# A nanobody against a GreA/GreB family elongation factor

The starting design is a nanobody that sits across strands and neighbouring loops of a GreA/GreB family elongation factor from Mycobacterium paragordonae.

Target: MDYDAEPVATAGMLVTIRYDDSGETETFVLGRRFGKHTDLPVYSTLSPVGRAILGARPGERRIAMIPHDTRPMPVTLLSAEPFADRAGHQVPS

Starting nanobody: QVQLQESGGGLVQPGGSLRLSCAASGSTSRIYAMGWYRQDPGKGRELVALIDRFGDTDYAGSVKGRFTISRDNAKNTVYLEMSSLKPEDTAVYYCNARWQDSSGTNYDFWGQGTQVTVSS

Backbone model:
């Protein structure tokens, strides 16, 4: 019955967010390790946006806080799906 | 789209220091990371250092502890402070900006390259 559980943003996922103030979107891999060798943005679960969206479901709005900036940065999770690198390996969390 | 202007290369003795700068102009709001690659003649381009829009950094193992990347967001400029330079750091250094369009497609923009030569 729970086979179709709604995905949530967790480490190792490819996620798309909307920066709600500007309307701009970004697609990135959410992970603990910086795989700066991929052709995609990679932000850790400790980054401002990664921390904010961890555990979010598509449609949820979260508030990210940039270090040294007091303005809240609202973001909306638009999608989350498992990610595999170019060789088909799951990106480690 | 994005233009990158590099400066700061040159000739330095082993153990010396240099600071590279790279200023980005154009459609800079969609740059998600900037950094430096280097290339020896006849070899592939190697990542040296990268800084993302949130200030998180990544370094090649060969430069970790000797090079520091930083970013001035107000100026859309990144800096590479290079210290304890070795002859093997000799290369053309290219500024790189990583950019994502509204469809999620990723692009790289490159500067013209600046020569760093470490020799006595």
């Amino acid at each position: 019955m729970d086979y179709d559980a709604e995905p949530v943003a967790t480490a190792g996922m490819l996620v798309t967010i909307r920066y709600d103030d500007s309307g701009e979107t970004e697609t990135f891999v959410l992970g603990r390790r910086f795989g700066k060798h991929t052709d995609l943005p990679v932000y850790s679960t400790l980054s401002p946006v990664g921390r904010a969206i961890l555990g979010a479901r598509p449609g949820e709005r979260r508030i990210a806080m940039i270090p040294h900036d007091t303005r809240p940065m609202p973001v909306t999770l638009l999608s989350a799906e498992p990610f595999a690198d170019r060789a088909g390996h799951q990106v480690p969390s | 789209q994005v233009q990158l202007q590099e400066s700061g290369g040159g000739l330095v003795q082993p153990g010396g220091s240099l600071r590279l700068s790279c200023a980005a102009s154009g459609s800079t709001s969609r740059i998600y990371a900037m950094g430096w690659y280097r290339q020896d003649p006849g070899k592939g381009r190697e990542l040296v250092a990268l800084i993302d829009r949130f200030g998180d950094t990544d370094y090649a193992g060969s430069v970790k502890g000797r090079f520091t990347i930083s970013r001035d967001n107000a100026k859309n400029t990144v800096y590479l402070e290079m210290s304890s330079l070795k002859p093997e750091d000799t290369a053309v250094y290219y500024c790189n900006a990583r950019w994502q369009d509204s469809s999620g497609t990723n692009y790289d923009f490159w500067g013209q390259g600046t020569q760093v030569t470490v020799s006595s």

From CDR1, Arg30 forms a salt bridge with target Glu24. From CDR2, Arg53 pairs with target Glu26, while Phe54 rests on a hydrophobic patch. CDR3 hydrogen-bonds to the target's backbone through Arg98, Gln100 and Asn106.

All structures and binding changes here are computed predictions, not measurements. Numbering is sequential along each chain and follows no antibody scheme.

## 1. Positions 32 and 102

Taken together, histidine in place of Tyr32 and asparagine in place of Ser102 appear to favor predicted binding. The smaller ring keeps target Pro41 but releases Leu40, and Asn102 grazes target Glu24 as well as Thr25. These small differences single out neither replacement. Both are carried forward.

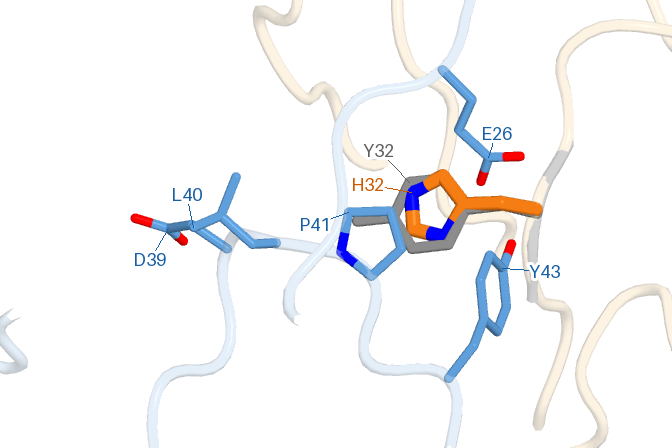
Histidine (orange) in place of Tyr32 (gray), with target Leu40, Pro41 and Tyr43 in blue. Dashes in these pictures mark polar contacts in a single prediction; the text goes by what most predictions agree on, which may be fewer bonds.

## 2. Positions 53 and 106

The expected effect on affinity of glutamine in place of Arg53 and tyrosine in place of Asn106 is strongly detrimental. Arg53 had bonded to target Glu26 and Tyr19, and Asn106 to the backbone of target Asp39. The mutant cannot be placed reliably; lost charge, added bulk or both may be responsible.

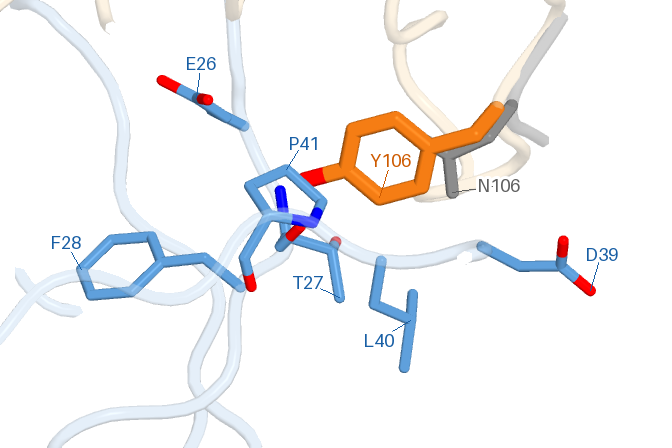
Tyrosine in place of Asn106, laid onto the earlier pose near target Asp39, Leu40 and Pro41.

## 3. Position 107

Were the binder to take glutamate in place of Tyr107, predicted binding would improve. Neither residue touches the target consistently, so the benefit is probably indirect: target His89 gains a hydrogen bond from binder Tyr37 and a contact with binder Asp108. Glu107 joins the best design so far.

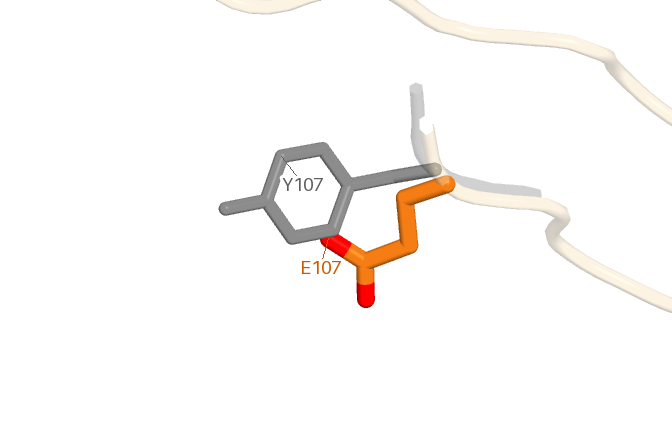
Glutamate in place of Tyr107, with no target residue close enough to draw.

## 4. Position 106

Taken on its own, valine in place of Asn106 appears to disfavor modelled binding strongly. Both residues lie against target Asp39 and Leu40, so local contacts explain little. Elsewhere, binder Arg98 gains a hold on target Asp39, but both contacts with target His89 disappear, which may contribute. Asn106 stays.

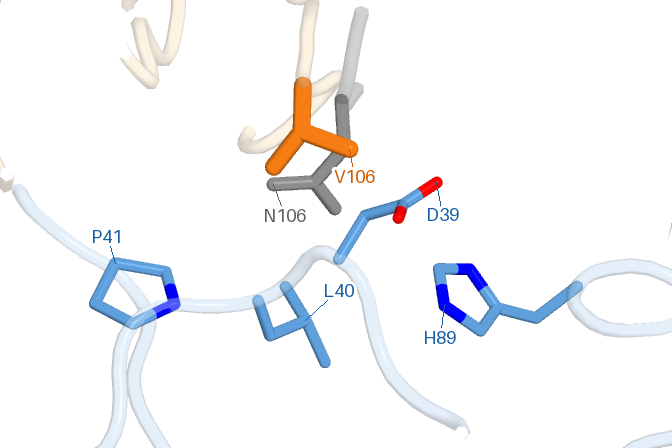
Valine in place of Asn106, with target Asp39, Leu40, Pro41 and His89.

## 5. Position 104

The computed effect on affinity of leucine in place of Gly104 is severely detrimental. Glycine only brushes target Thr27, yet the mutant finds no convincing pose. The loop may need glycine's backbone freedom or lack room for leucine.

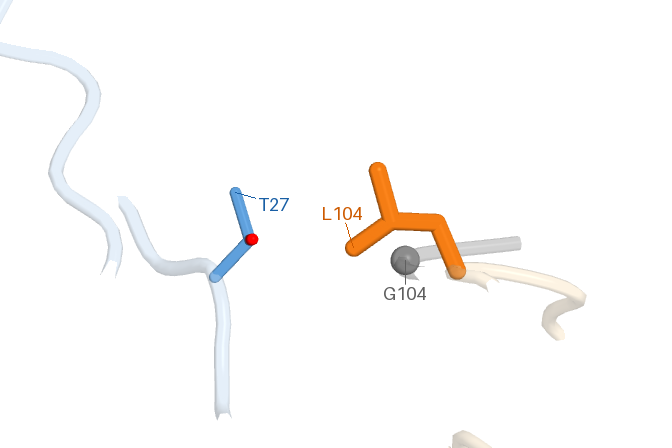
Leucine in place of Gly104, beside target Thr27.

## 6. Positions 32 and 102

Were the binder to take back tyrosine in place of His32 and serine in place of Asn102, a large loss of binding would be expected. Tyr32 regains target Leu40 and Ser102 makes a backbone hydrogen bond with target Thr25, while binder Tyr37 loses its bond to target His89. Despite those local gains, the outcome agrees with the first mutant, and His32 and Asn102 remain.

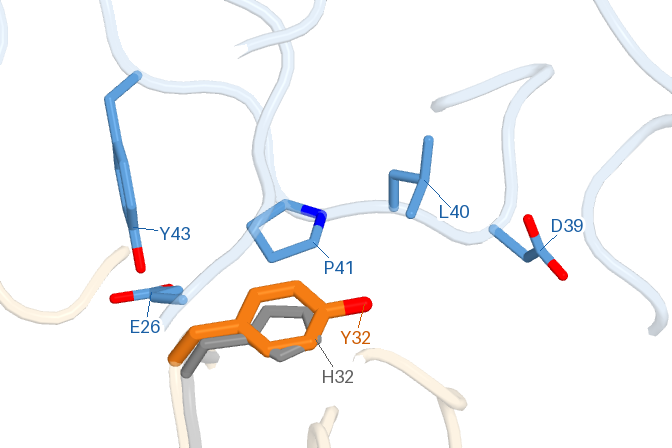
Tyrosine in place of His32, near target Leu40, Pro41 and Tyr43.

## 7. Position 100

By itself, asparagine in place of Gln100 appears to weaken predicted binding greatly. Glutamine bonds to the backbone of target Thr27 and leans on Thr27 and Pro41. The mutant has no dependable pose, perhaps because an amide one carbon shorter cannot reach from this binding position.

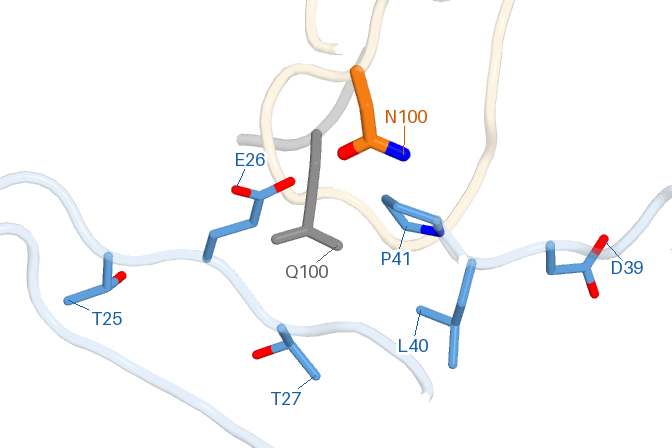
Asparagine in place of Gln100, near target Glu26, Thr27 and Pro41.

## 8. Positions 32, 54, 100 and 106

With methionine in place of His32, tyrosine in place of both Phe54 and Gln100, and arginine in place of Asn106, the expected effect on affinity is strongly detrimental. Phe54 had nestled among target Tyr43, Pro48, Val49 and Ile66, while the other three together covered target Asp39 to Pro41. No credible complex emerges. Crowding is plausible, but no single replacement can be blamed.

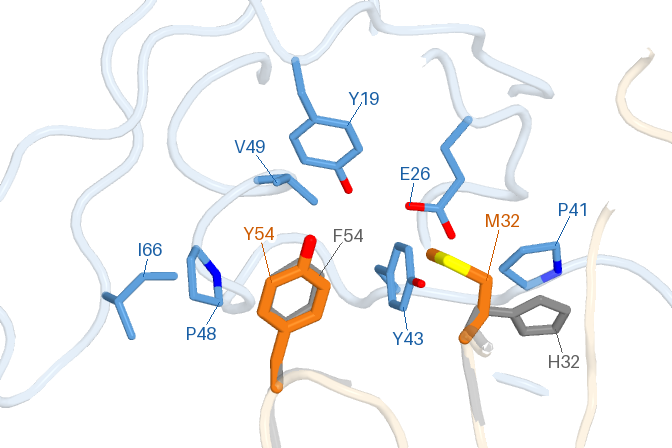
Tyrosine in place of Phe54 and methionine in place of His32, laid onto the earlier pose near target Pro41, Tyr43, Pro48, Val49 and Ile66.

## 9. Position 30

Were the binder to carry tyrosine in place of Arg30, modelled binding would fall sharply. Arginine pairs with target Glu24 and bonds to the Thr25 backbone, whereas neutral tyrosine merely skims Glu24. The bond to target His89 also goes, and new contacts elsewhere apparently fail to compensate.

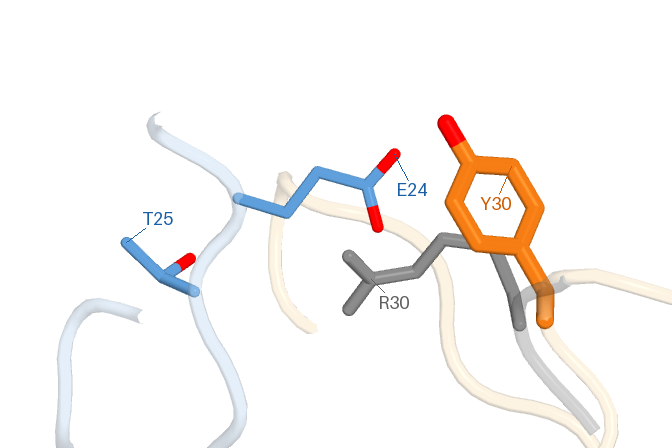
Tyrosine in place of Arg30, beside target Glu24 and Thr25.

## 10. Position 33

Taken on its own, valine in place of Ala33 appears to disfavor computed binding. Neither residue holds a steady target contact, and a new one between binder Arg45 and target Val91 does not explain the decline. Alanine is kept.

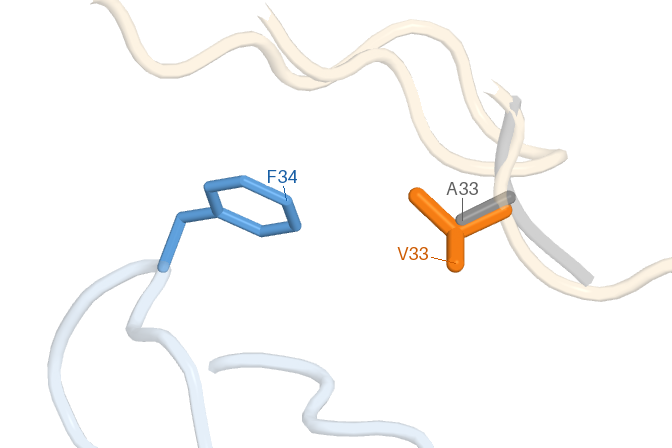
Valine in place of Ala33, near target Phe34.

## 11. Position 30

The predicted effect on affinity of threonine in place of Arg30 is strongly detrimental. Threonine scarcely reaches target Glu24, and binder Asp108 leaves target His89. A large and a small neutral residue both forfeit the salt bridge and backbone bond, suggesting that this pose relies on arginine's charge and reach.

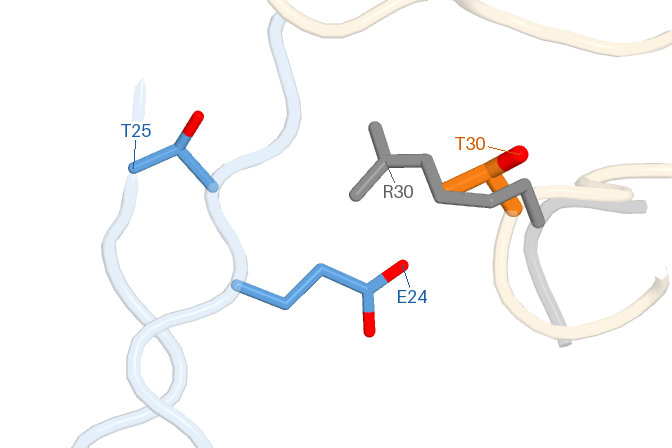
Threonine in place of Arg30, beside target Glu24 and Thr25.

## 12. Positions 104 and 106

Were the binder to combine leucine in place of Gly104 with valine in place of Asn106, the result would be a large predicted loss of binding. The original residues lie by target Thr27, Asp39 and Leu40, but the mutant's placement is uncertain. Each replacement fares badly alone, and neither rescues the other.

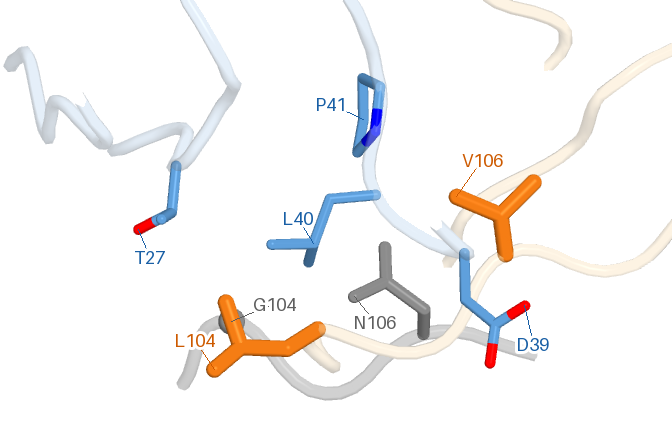
Leucine in place of Gly104 and valine in place of Asn106, near target Thr27, Asp39 and Leu40.

## 13. Position 32

On its own, lysine in place of His32 appears to disfavor modelled binding heavily. Histidine lies against target Pro41, whereas the lysine mutant yields no trustworthy pose. A flexible, charged chain probably suits that nonpolar surface less than a compact ring does.

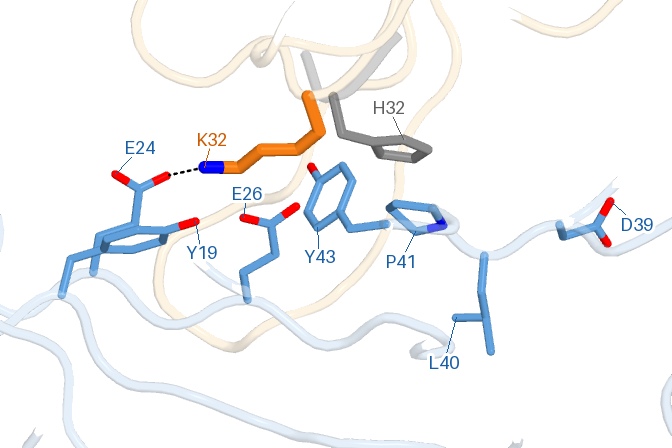
Lysine in place of His32, near target Glu26, Pro41 and Tyr43.

## 14. Position 102

The expected effect on affinity of tryptophan in place of Asn102 is severely detrimental. A glancing contact with target Thr25 becomes a backbone hydrogen bond, so the contacts do not account for the loss. Asn102 stays.

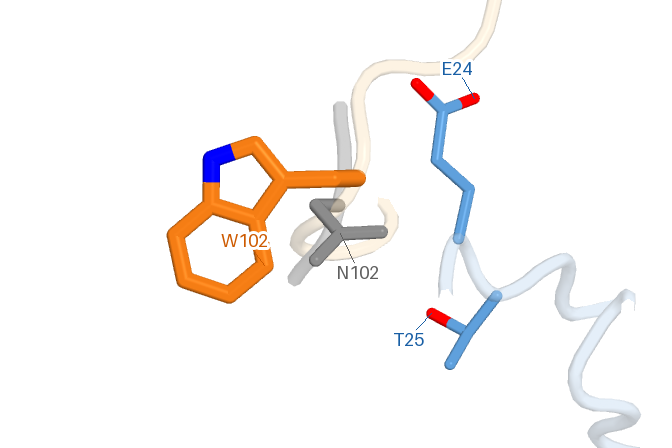
Tryptophan in place of Asn102, beside target Glu24 and Thr25.

## 15. Positions 52, 100, 101 and 106

Were the binder to take serine in place of Asp52, asparagine in place of Gln100, threonine in place of Asp101 and valine in place of Asn106, predicted binding would improve. All four enter the best design so far.

The pose shifts. Ser52 keeps target Tyr43 and, with binder Ala33 and Leu50, gathers around target Phe34. Asn100 retains the backbone bond to target Thr27 and adds a bond to Glu26. Val106 extends its contacts to target Pro41 and binder His32 reaches target Val42, while position 101 still makes no steady contact. In exchange, binder Arg30 gives up target Glu24 and Thr25, and binder Tyr37 loses its bond to target His89.

Asn100 and Val106 are each strongly unfavorable alone, so their value evidently depends on context. Removing two negative charges may help the nanobody resettle on this acidic target, but no mutant isolates that effect.

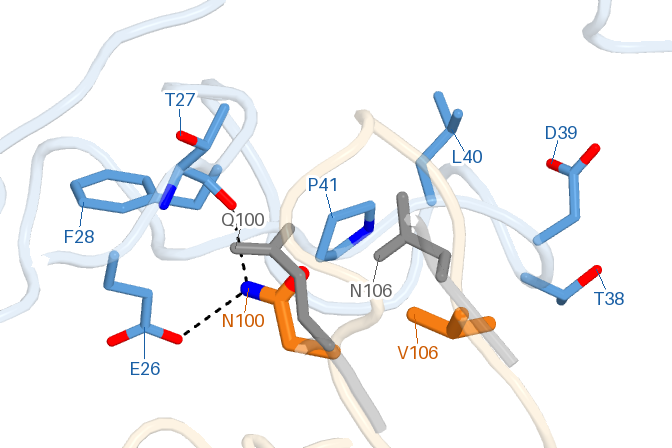
Asparagine in place of Gln100 and valine in place of Asn106, near target Glu26, Thr27, Asp39, Leu40 and Pro41.

## 16. Positions 56 and 100

Taken together, serine in place of Asp56 and tyrosine in place of Asn100 appear to disfavor predicted binding strongly. Asp56 bonds to the side chain and backbone of target Ser44 and touches Phe34 and Ser47, while Asn100 links target Glu26 and Thr27. The mutant has no reliable pose. Serine may be too short or tyrosine too bulky, and neither is kept.

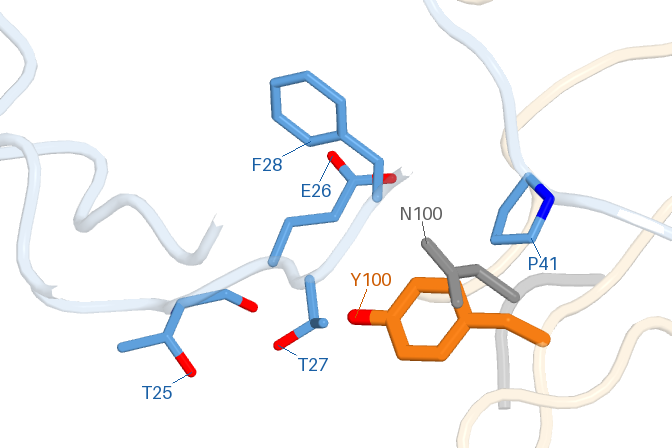
Tyrosine in place of Asn100, laid onto the earlier pose near target Glu26, Thr27 and Pro41.

## What the target asks of a binder

Mutant 15 is the best overall. It is predicted to bind far better than the starting design, with moderate confidence in its modelled interface.

Final nanobody: QVQLQESGGGLVQPGGSLRLSCAASGSTSRIHAMGWYRQDPGKGRELVALISRFGDTDYAGSVKGRFTISRDNAKNTVYLEMSSLKPEDTAVYYCNARWNTNSGTVEDFWGQGTQVTVSS

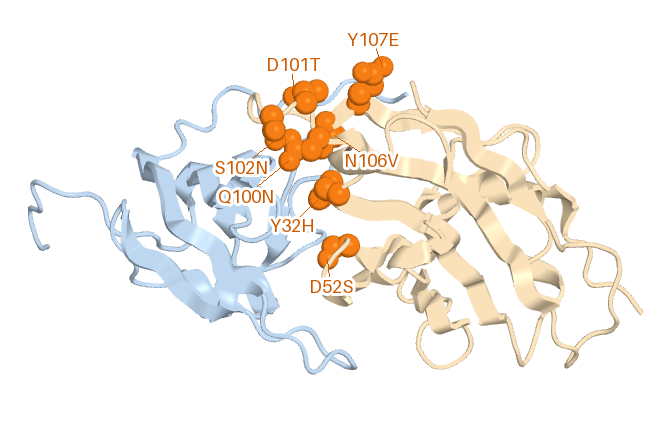
The whole final complex, with the target pale blue, the binder pale orange and side chains that differ from the start as orange spheres.

The predictions favor a hydrophobic center, with binder Phe54 against target Tyr19, Tyr43, Pro48, Val49, Ile66 and Met73. Beside it, small or nonpolar binder residues (Ala33, Leu50 and Ser52) surround target Phe34, while the compact His32 ring and Val106 cover target Asp39 to Tyr43.

Around these they favor well-fitted polar groups: positive Arg53 at target Glu26, the Asp56 carboxylate at target Ser44, Arg98 at the backbone of target Thr38, and the short amides Asn100 and Asn102 along the target strand from Thr25 to Thr27. Glycine at 104 and glutamate at 107 appear to help indirectly.

The predictions argue against lysine at 32, valine at 33 and bulky residues at 102 or 104, although these were tried only before the pose shifted. They also discourage replacing Arg30 while it pairs with target Glu24, and they favor Asn100 and Val106 only as part of the set that includes Ser52 and Thr101.